# A minibinder against a VRR-NUC domain

Let's begin with a phenylalanine. It sits on a strand of our target, a VRR-NUC domain-containing protein from the Terrabacteria group, and offers its ring to both the helices and the strand of a 72-residue minibinder. The structures you will meet are computed, and every effect on binding comes from a model's assessment of the interface, with nothing measured.

Here is the target: MNKETVLQNKIRVGLSDIAVTFRINVGTFKVGDRYISTGVPAGFSDIFGYRRKDGKAFFIEVKTETGRATERQERFIKKMIQNGALAGIARSVEEARRIVNGS

And here is the starting binder: MFKKFLFSLYRILKKKIKKKGDEEELKILEELFEEIKKSGPPELSSILIKAIQFFFKVFGFGGVTVDIEEDE

Structure prediction before any mutation:
Amino acid sequence: MNKETVLQNKIRVGLSDIAVTFRINVGTFKVGDRYISTGVPAGFSDIFGYRRKDGKAFFIEVKTETGRATERQERFIKKMIQNGALAGIARSVEEARRIVNGS
Amino acid sequence: MFKKFLFSLYRILKKKIKKKGDEEELKILEELFEEIKKSGPPELSSILIKAIQFFFKVFGFGGVTVDIEEDE
């Protein structure tokens, strides 16, 4: 696994007491006689879910120490904040927890 | 329960759609909200997928079918 994926997994575990996270499955599936490909839209956040205490949605873009969010990723995060969601860029479990807690 | 999550998505979507002024999107959103209110756990999984795909449309993401599950 690459460093970003390792960090994403650590964040998912580190949020588990205060949040439920979702995973978007990527693959090709047969439904009836058709094939359907699933994916994550470009610019959508790495981790999303809801806070356990009130169900409030959150969207977190994960970056390693040296990683940079793309313009599209930053725009999505800003749009989520503007529309009342918890959102941000996290480089550690502590940062991710701060986003979910709303501080 | 992720029903609270669906209501949170509803509030985010409503705020965005009202800024856009898109009456057709607002109608679709309110129909989705009624589905969420009257649904139990078996229906909520399919409603989640419908809600996320609508969310992507409203926020201008295109072109993918999503398959989503809880991590726990």

That phenylalanine is the target's F22. The binder's first and third helices cover a largely hydrophobic surface running from there to the target's F76 and M80, while its C-terminal strand pairs with the target strand from T21 to N25.

Each trial mutates the running best, and its mutations carry forward only if it outperforms that design. Mutated positions always belong to the binder, and the residues they touch belong to the target.

## The paired strand and its neighbors

Trial 1 changes L to N at position 9 and E to P at position 69. The leucine grazes A57 and F59, while the glutamate pairs its backbone with R23 and hydrogen-bonds to N25. Predicted binding is greatly reduced, and the model cannot place the binder reliably. Proline lacks the amide hydrogen used in strand pairing, a plausible cause, though the asparagine may contribute.

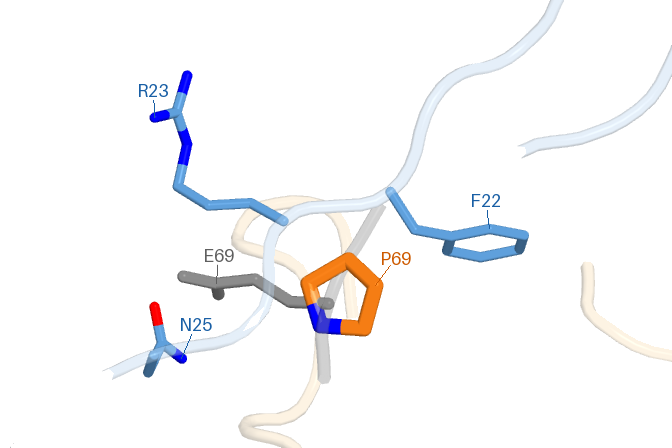
E to P at position 69, overlaid on the earlier pose near target F22, R23 and N25, with the old side chain gray, the new one orange and target residues blue. Dashes in these pictures mark polar contacts in a single prediction; the text follows the consensus of the predictions, so the two can differ.

In trial 2 we have T to K at position 65, which touches I36 and pairs with G39, and E to D at position 69, the partner of R23 and N25. The variant underperforms in silico. The binder shifts, neither new residue holds a contact, and binder D67 loses its bonds to N25. The strand seems to loosen, though we cannot say which mutation is responsible.

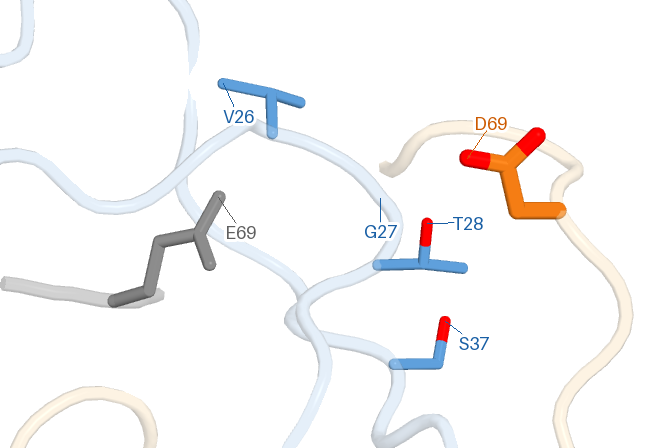
E to D at position 69, with the old binder overlaid on the new pose near target V26, G27 and S37.

Trial 3 takes V to Q at position 64, against P41, and D to P at position 71, which forms salt bridges with R12 and R23 and pairs with T21. This is predicted to weaken binding. The glutamine still reaches P41, but the proline makes no lasting contact, probably because it interrupts the pairing.

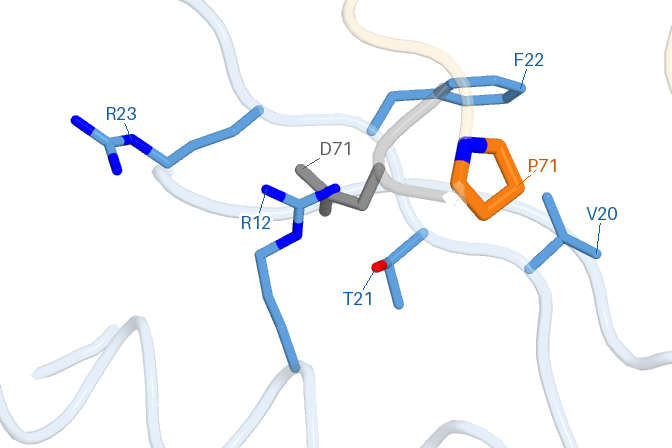
D to P at position 71, near target R12, T21 and R23.

Trial 4 combines F to T at position 59, in the third helix against K79, M80 and N83, with E to Q at position 70, against V20 and F22. It underperforms badly in silico, with no dependable pose. Threonine covers much less surface than a ring and favors helices less, making it the likelier cause.

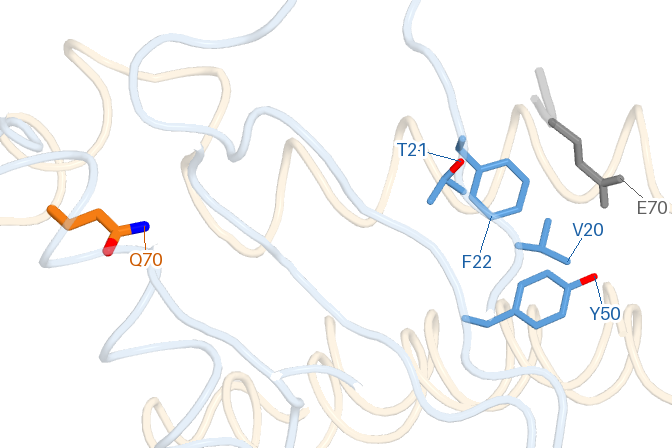
E to Q at position 70, overlaid on the earlier pose near target V20 and F22.

For trial 5, we change F to L at positions 5 and 55. The first ring touches F22, F48, G49, Y50 and A57; the second touches F59, F76 and M80. Predicted binding is essentially unchanged, so the starting design stays. The leucines cover less, but the binder shifts and its L48 and I52 reach target F48, perhaps compensating.

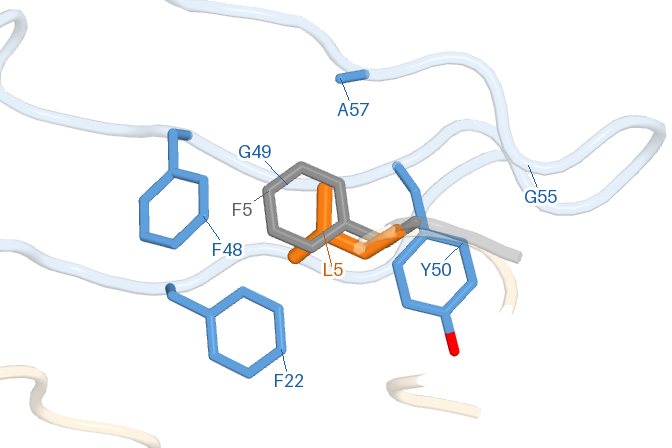
F to L at position 5, near target F22, F48, Y50 and A57.

Trial 6 brings E to Y at position 69, beside R23 and N25, and D to N at position 71, beside R12, T21 and R23. Predicted binding is reduced. Both positions keep their backbone pairing, but the salt bridges and the bond to N25 disappear. Removing both acids beside these arginines probably costs more than the new packing returns.

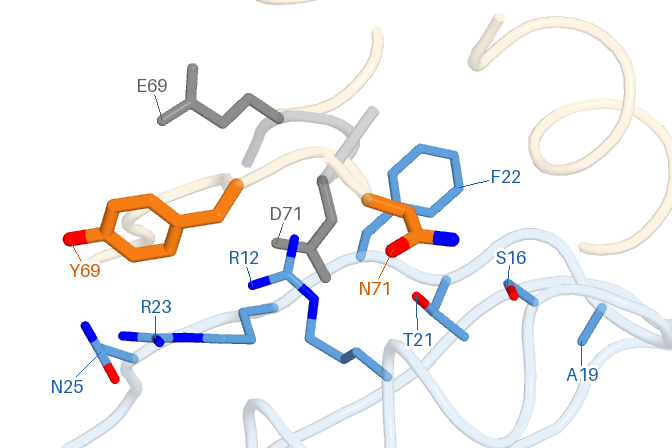
E to Y at position 69 and D to N at position 71, near target R12, T21, R23 and N25.

Trial 7 changes D to F at position 71, the partner of R12, R23 and T21, and E to Q at position 72, which forms a salt bridge with R52. It outperforms the start in silico and becomes the running best. The ring lies against R12, V13 and R23, the backbone still pairs with T21, and the glutamine makes no persistent contact. Arginine offers a hydrocarbon stem as well as a charge, so a ring may replace the salt bridges in a way asparagine cannot.

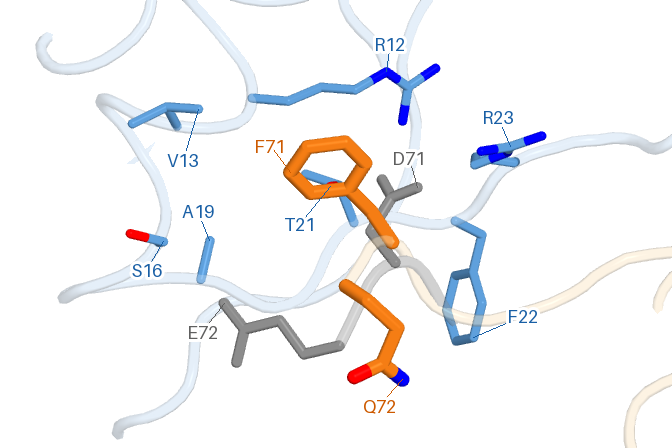
D to F at position 71 and E to Q at position 72, near target R12, V13, T21 and R23.

## The helical face and the adjoining strand

Trial 8 tries K to H at position 15, against N83, and F to H at position 59, against K79 and M80. Predicted binding falls sharply, and no reliable pose emerges. Histidine keeps a ring at 59, but a smaller, polar one that may suit the methionine poorly.

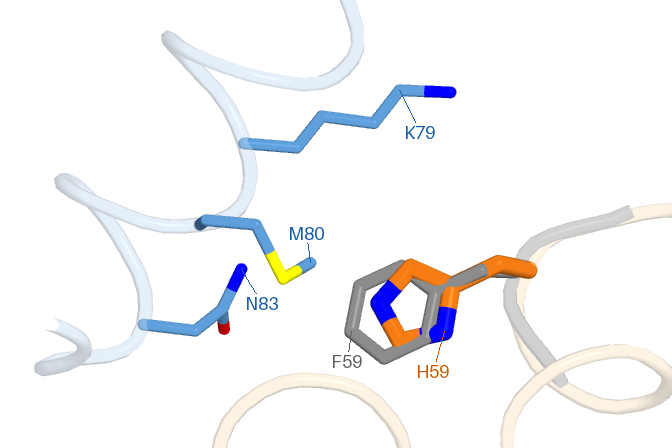
F to H at position 59, overlaid on the earlier pose near target K79, M80 and N83.

Trial 9 makes four mutations: F to Y at position 5, K to Q at position 15, F to W at position 59 and T to V at position 65. The old residues touch, respectively, the F22 and Y50 patch, N83, K79 and M80, and I36 and G39. The variant underperforms by a wide margin in silico and cannot be placed with confidence. The larger rings might crowd their sites, but the causes cannot be separated.

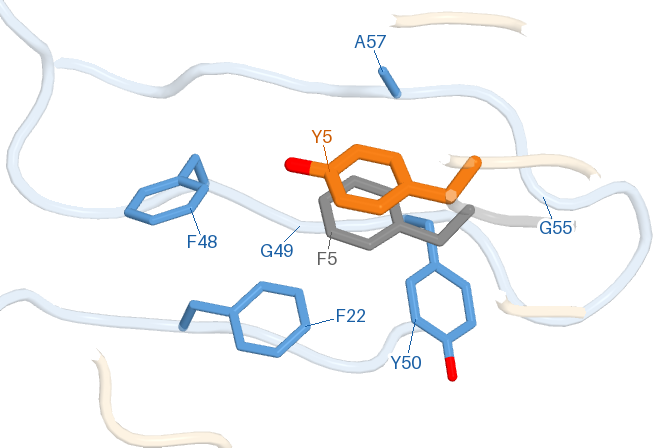
F to Y at position 5, near target F22, G49, Y50 and A57.

Trial 10 pairs F to L at position 5, on F22, G49, Y50 and A57, with V to L at position 66, which brushes I24, T38 and G39. Predicted binding is much reduced. Binder L5 misses A57, L66 only brushes T38, and binder S8 moves its hydrogen bond from A57 to G55. Leucine at 5 was tolerated in trial 5, so the accompanying mutation or the changed background probably matters.

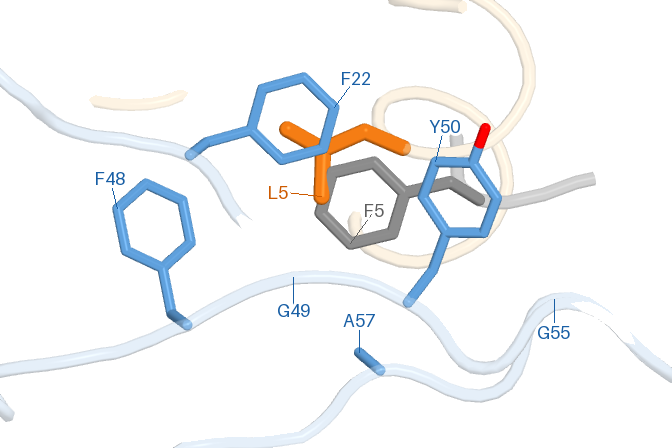
F to L at position 5, near target F22, G49, Y50 and A57.

In trial 11 we take F to A at position 5, on that same patch, and E to L at position 69, which now has a salt bridge with R23. This is predicted to weaken binding severely, and the pose becomes uncertain. Losing either the large hydrophobic side chain or the charge could explain it.

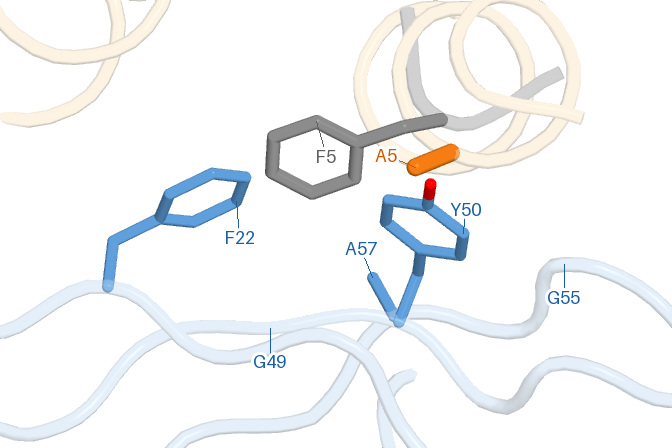
F to A at position 5, near target F22, Y50 and A57.

Trial 12 changes F to L at position 59, against K79 and M80, and I to L at position 68, against I24. It underperforms heavily in silico. Binder L68 meets target F48, but L59 merely skims F76, and the first helix loses contacts with N83 and A85. The phenylalanine at 59 may help seat both helices.

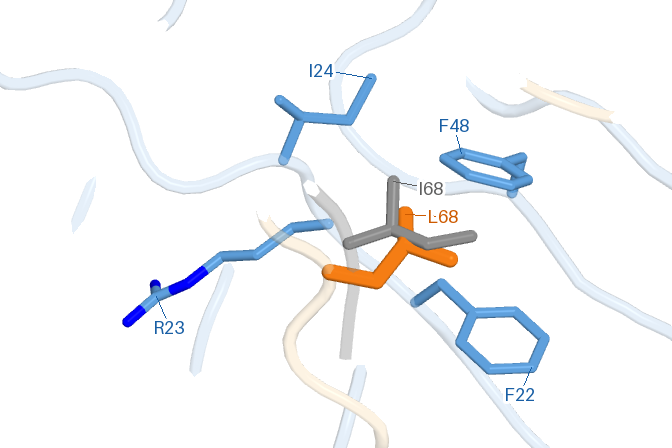
I to L at position 68, near target F22, I24 and F48.

Trial 13 brings I to F at position 68, on I24, and E to H at position 70, on V20 and F22. Predicted binding is reduced. Both new residues keep those partners, and the phenylalanine adds F22, so the contacts offer no clear explanation.

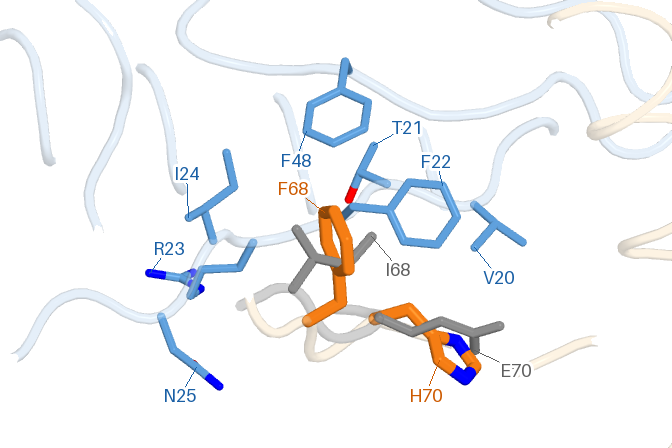
I to F at position 68 and E to H at position 70, near target V20, F22 and I24.

Trial 14 changes K to E at position 16 and L to F at position 48. The lysine's backbone bonds to N83, but its charge lies close to the like-charged K79; the leucine touches F22. Predicted binding is improved, and both mutations carry forward. The glutamate forms a salt bridge with K79 and a hydrogen bond to N83, while the new ring meets target F22 and F48. Turning repulsion into attraction and extending aromatic packing could both help.

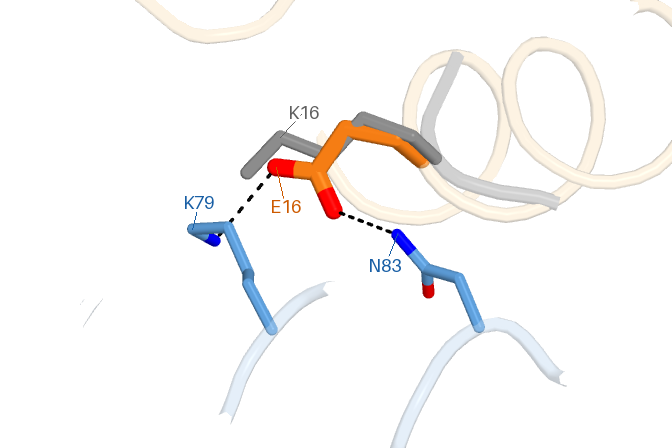
K to E at position 16, near target K79 and N83.

Trial 15 takes L to D at position 9, at the edge of A57 and F59, and E to Q at position 69, the partner of R23. Predicted binding drops steeply, leaving no trustworthy pose. A charge beside a hydrophobic surface is probably costly, and glutamine cannot keep the salt bridge.

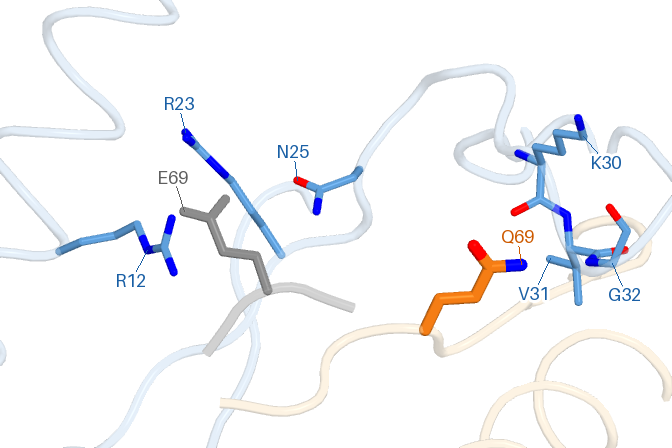
E to Q at position 69, overlaid on the earlier pose near target R12, R23 and N25.

## The surface around target I24

Trial 16 changes F to L at position 56, V to H at position 64, I to L at position 68 and E to D at position 69. The phenylalanine touches I24, P41 and F44; the valine, P41; the isoleucine, now F22 and F48; and the glutamate, R23. Together they are predicted to strengthen binding, giving us a new running best. Binder L56 keeps I24 and F44, H64 finds V26, L68 spans I24 and F48, and D69 forms a salt bridge with R12 while pairing with R23. The mutations at 68 and 69 each appeared in an underperforming variant earlier, so their value may depend on context.

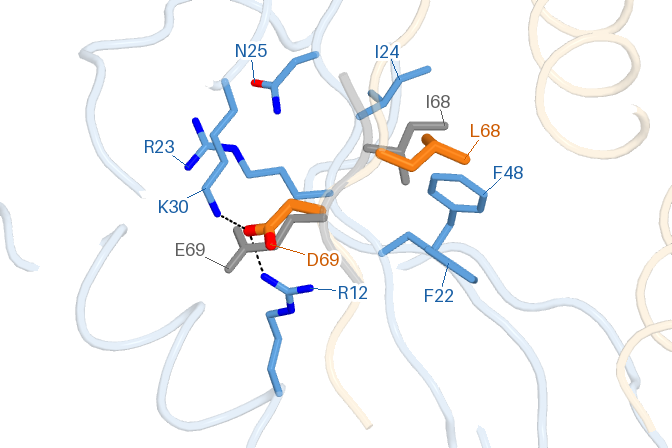
I to L at position 68 and E to D at position 69, near target R12, R23, I24 and F48.

Trial 17 tries L to Y at position 56, on I24 and F44, and E to A at position 70, on V20 and F22. The variant underperforms in silico. Tyrosine adds P41, but alanine loses V20 and binder H64 leaves V26. The shortened side chain or a poorly accommodated hydroxyl might be responsible.

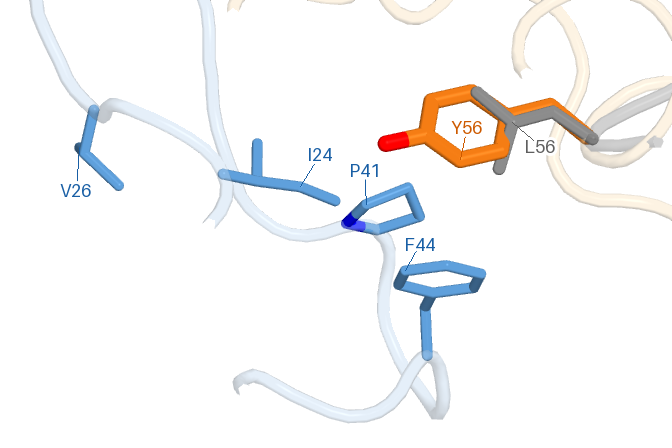
L to Y at position 56, near target I24, P41 and F44.

Trial 18 changes L to Q at position 68, on I24 and F48, and D to Y at position 69, the partner of R12 and R23. Predicted binding is greatly reduced. The glutamine pairs with N25 and the tyrosine lies on F22, suggesting that the strand slips out of register without its hydrophobic and charged anchors.

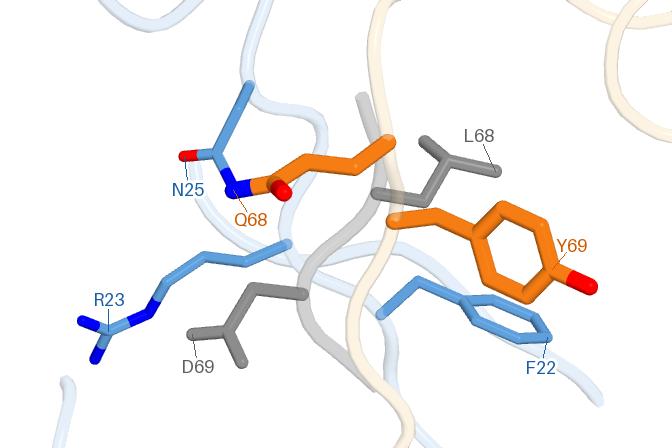
L to Q at position 68 and D to Y at position 69, with the old binder overlaid on the new pose near target F22, R23 and N25.

Trial 19 takes I to M at position 52, against target F48, and D to T at position 67, whose backbone pairs with N25. It outperforms the running best in silico, and both mutations are kept. Methionine reaches I24 and F44 as well as F48, and threonine preserves the pairing. A flexible side chain may fill this space better, and threonine generally favors strands more than aspartate does.

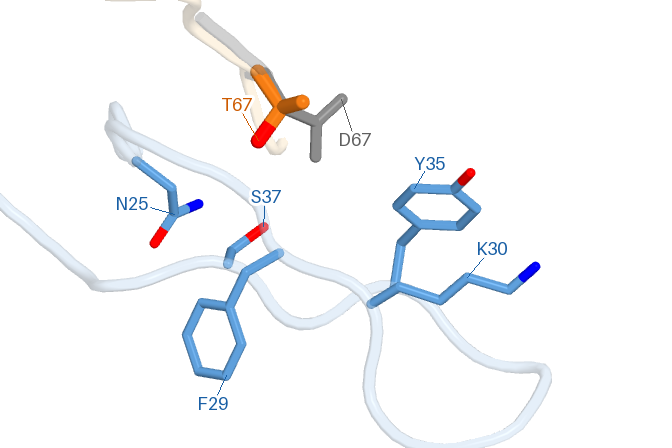
D to T at position 67, near target N25, K30 and S37.

## The whole interface

The design from trial 19 is the overall best, gathering the mutations of trials 7, 14, 16 and 19. Its modelled interface is confident, and its predicted binding is far better than that of the start.

Its sequence is: MFKKFLFSLYRILKKEIKKKGDEEELKILEELFEEIKKSGPPELSSIFIKAMQFFLKVFGFGGHTVTLDEFQ

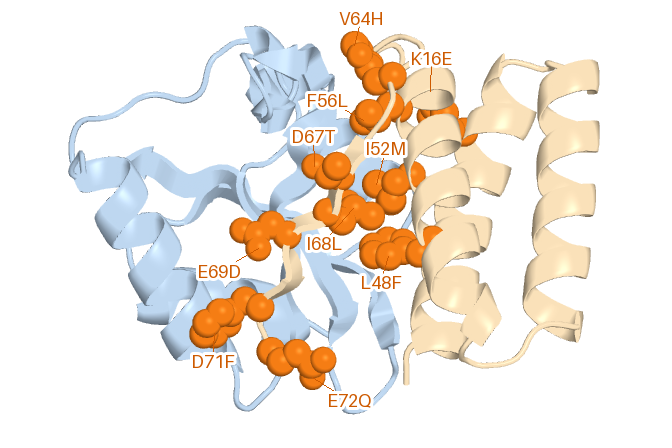
The final complex, with the target pale blue, the binder pale orange and the side chains that differ from the start as orange spheres.

So what does this target want? Remember that mutations always came in groups, so individual preferences are inferences.

The predictions favor broad hydrophobic cover from the helices. Binder F5 and F48 lie on target F22 and F48, while binder M52, F55, L56 and F61 surround target F44. Phenylalanine is favored at binder position 59, against K79 and M80, where every replacement came with a large predicted loss. At the rim, an acid at position 16 complements target K79.

Along the binder's strand, they favor unbroken backbone pairing with target T21, R23 and N25. The preferred side chains are threonine at 67, a hydrophobic residue at 68, an acid at 69 near the arginines, glutamate at 70, and phenylalanine at 71 against target R12 and V13.

They disfavor proline in that strand, polar residues at binder positions 9 and 68, alanine at 5, and loss of the charge at 69.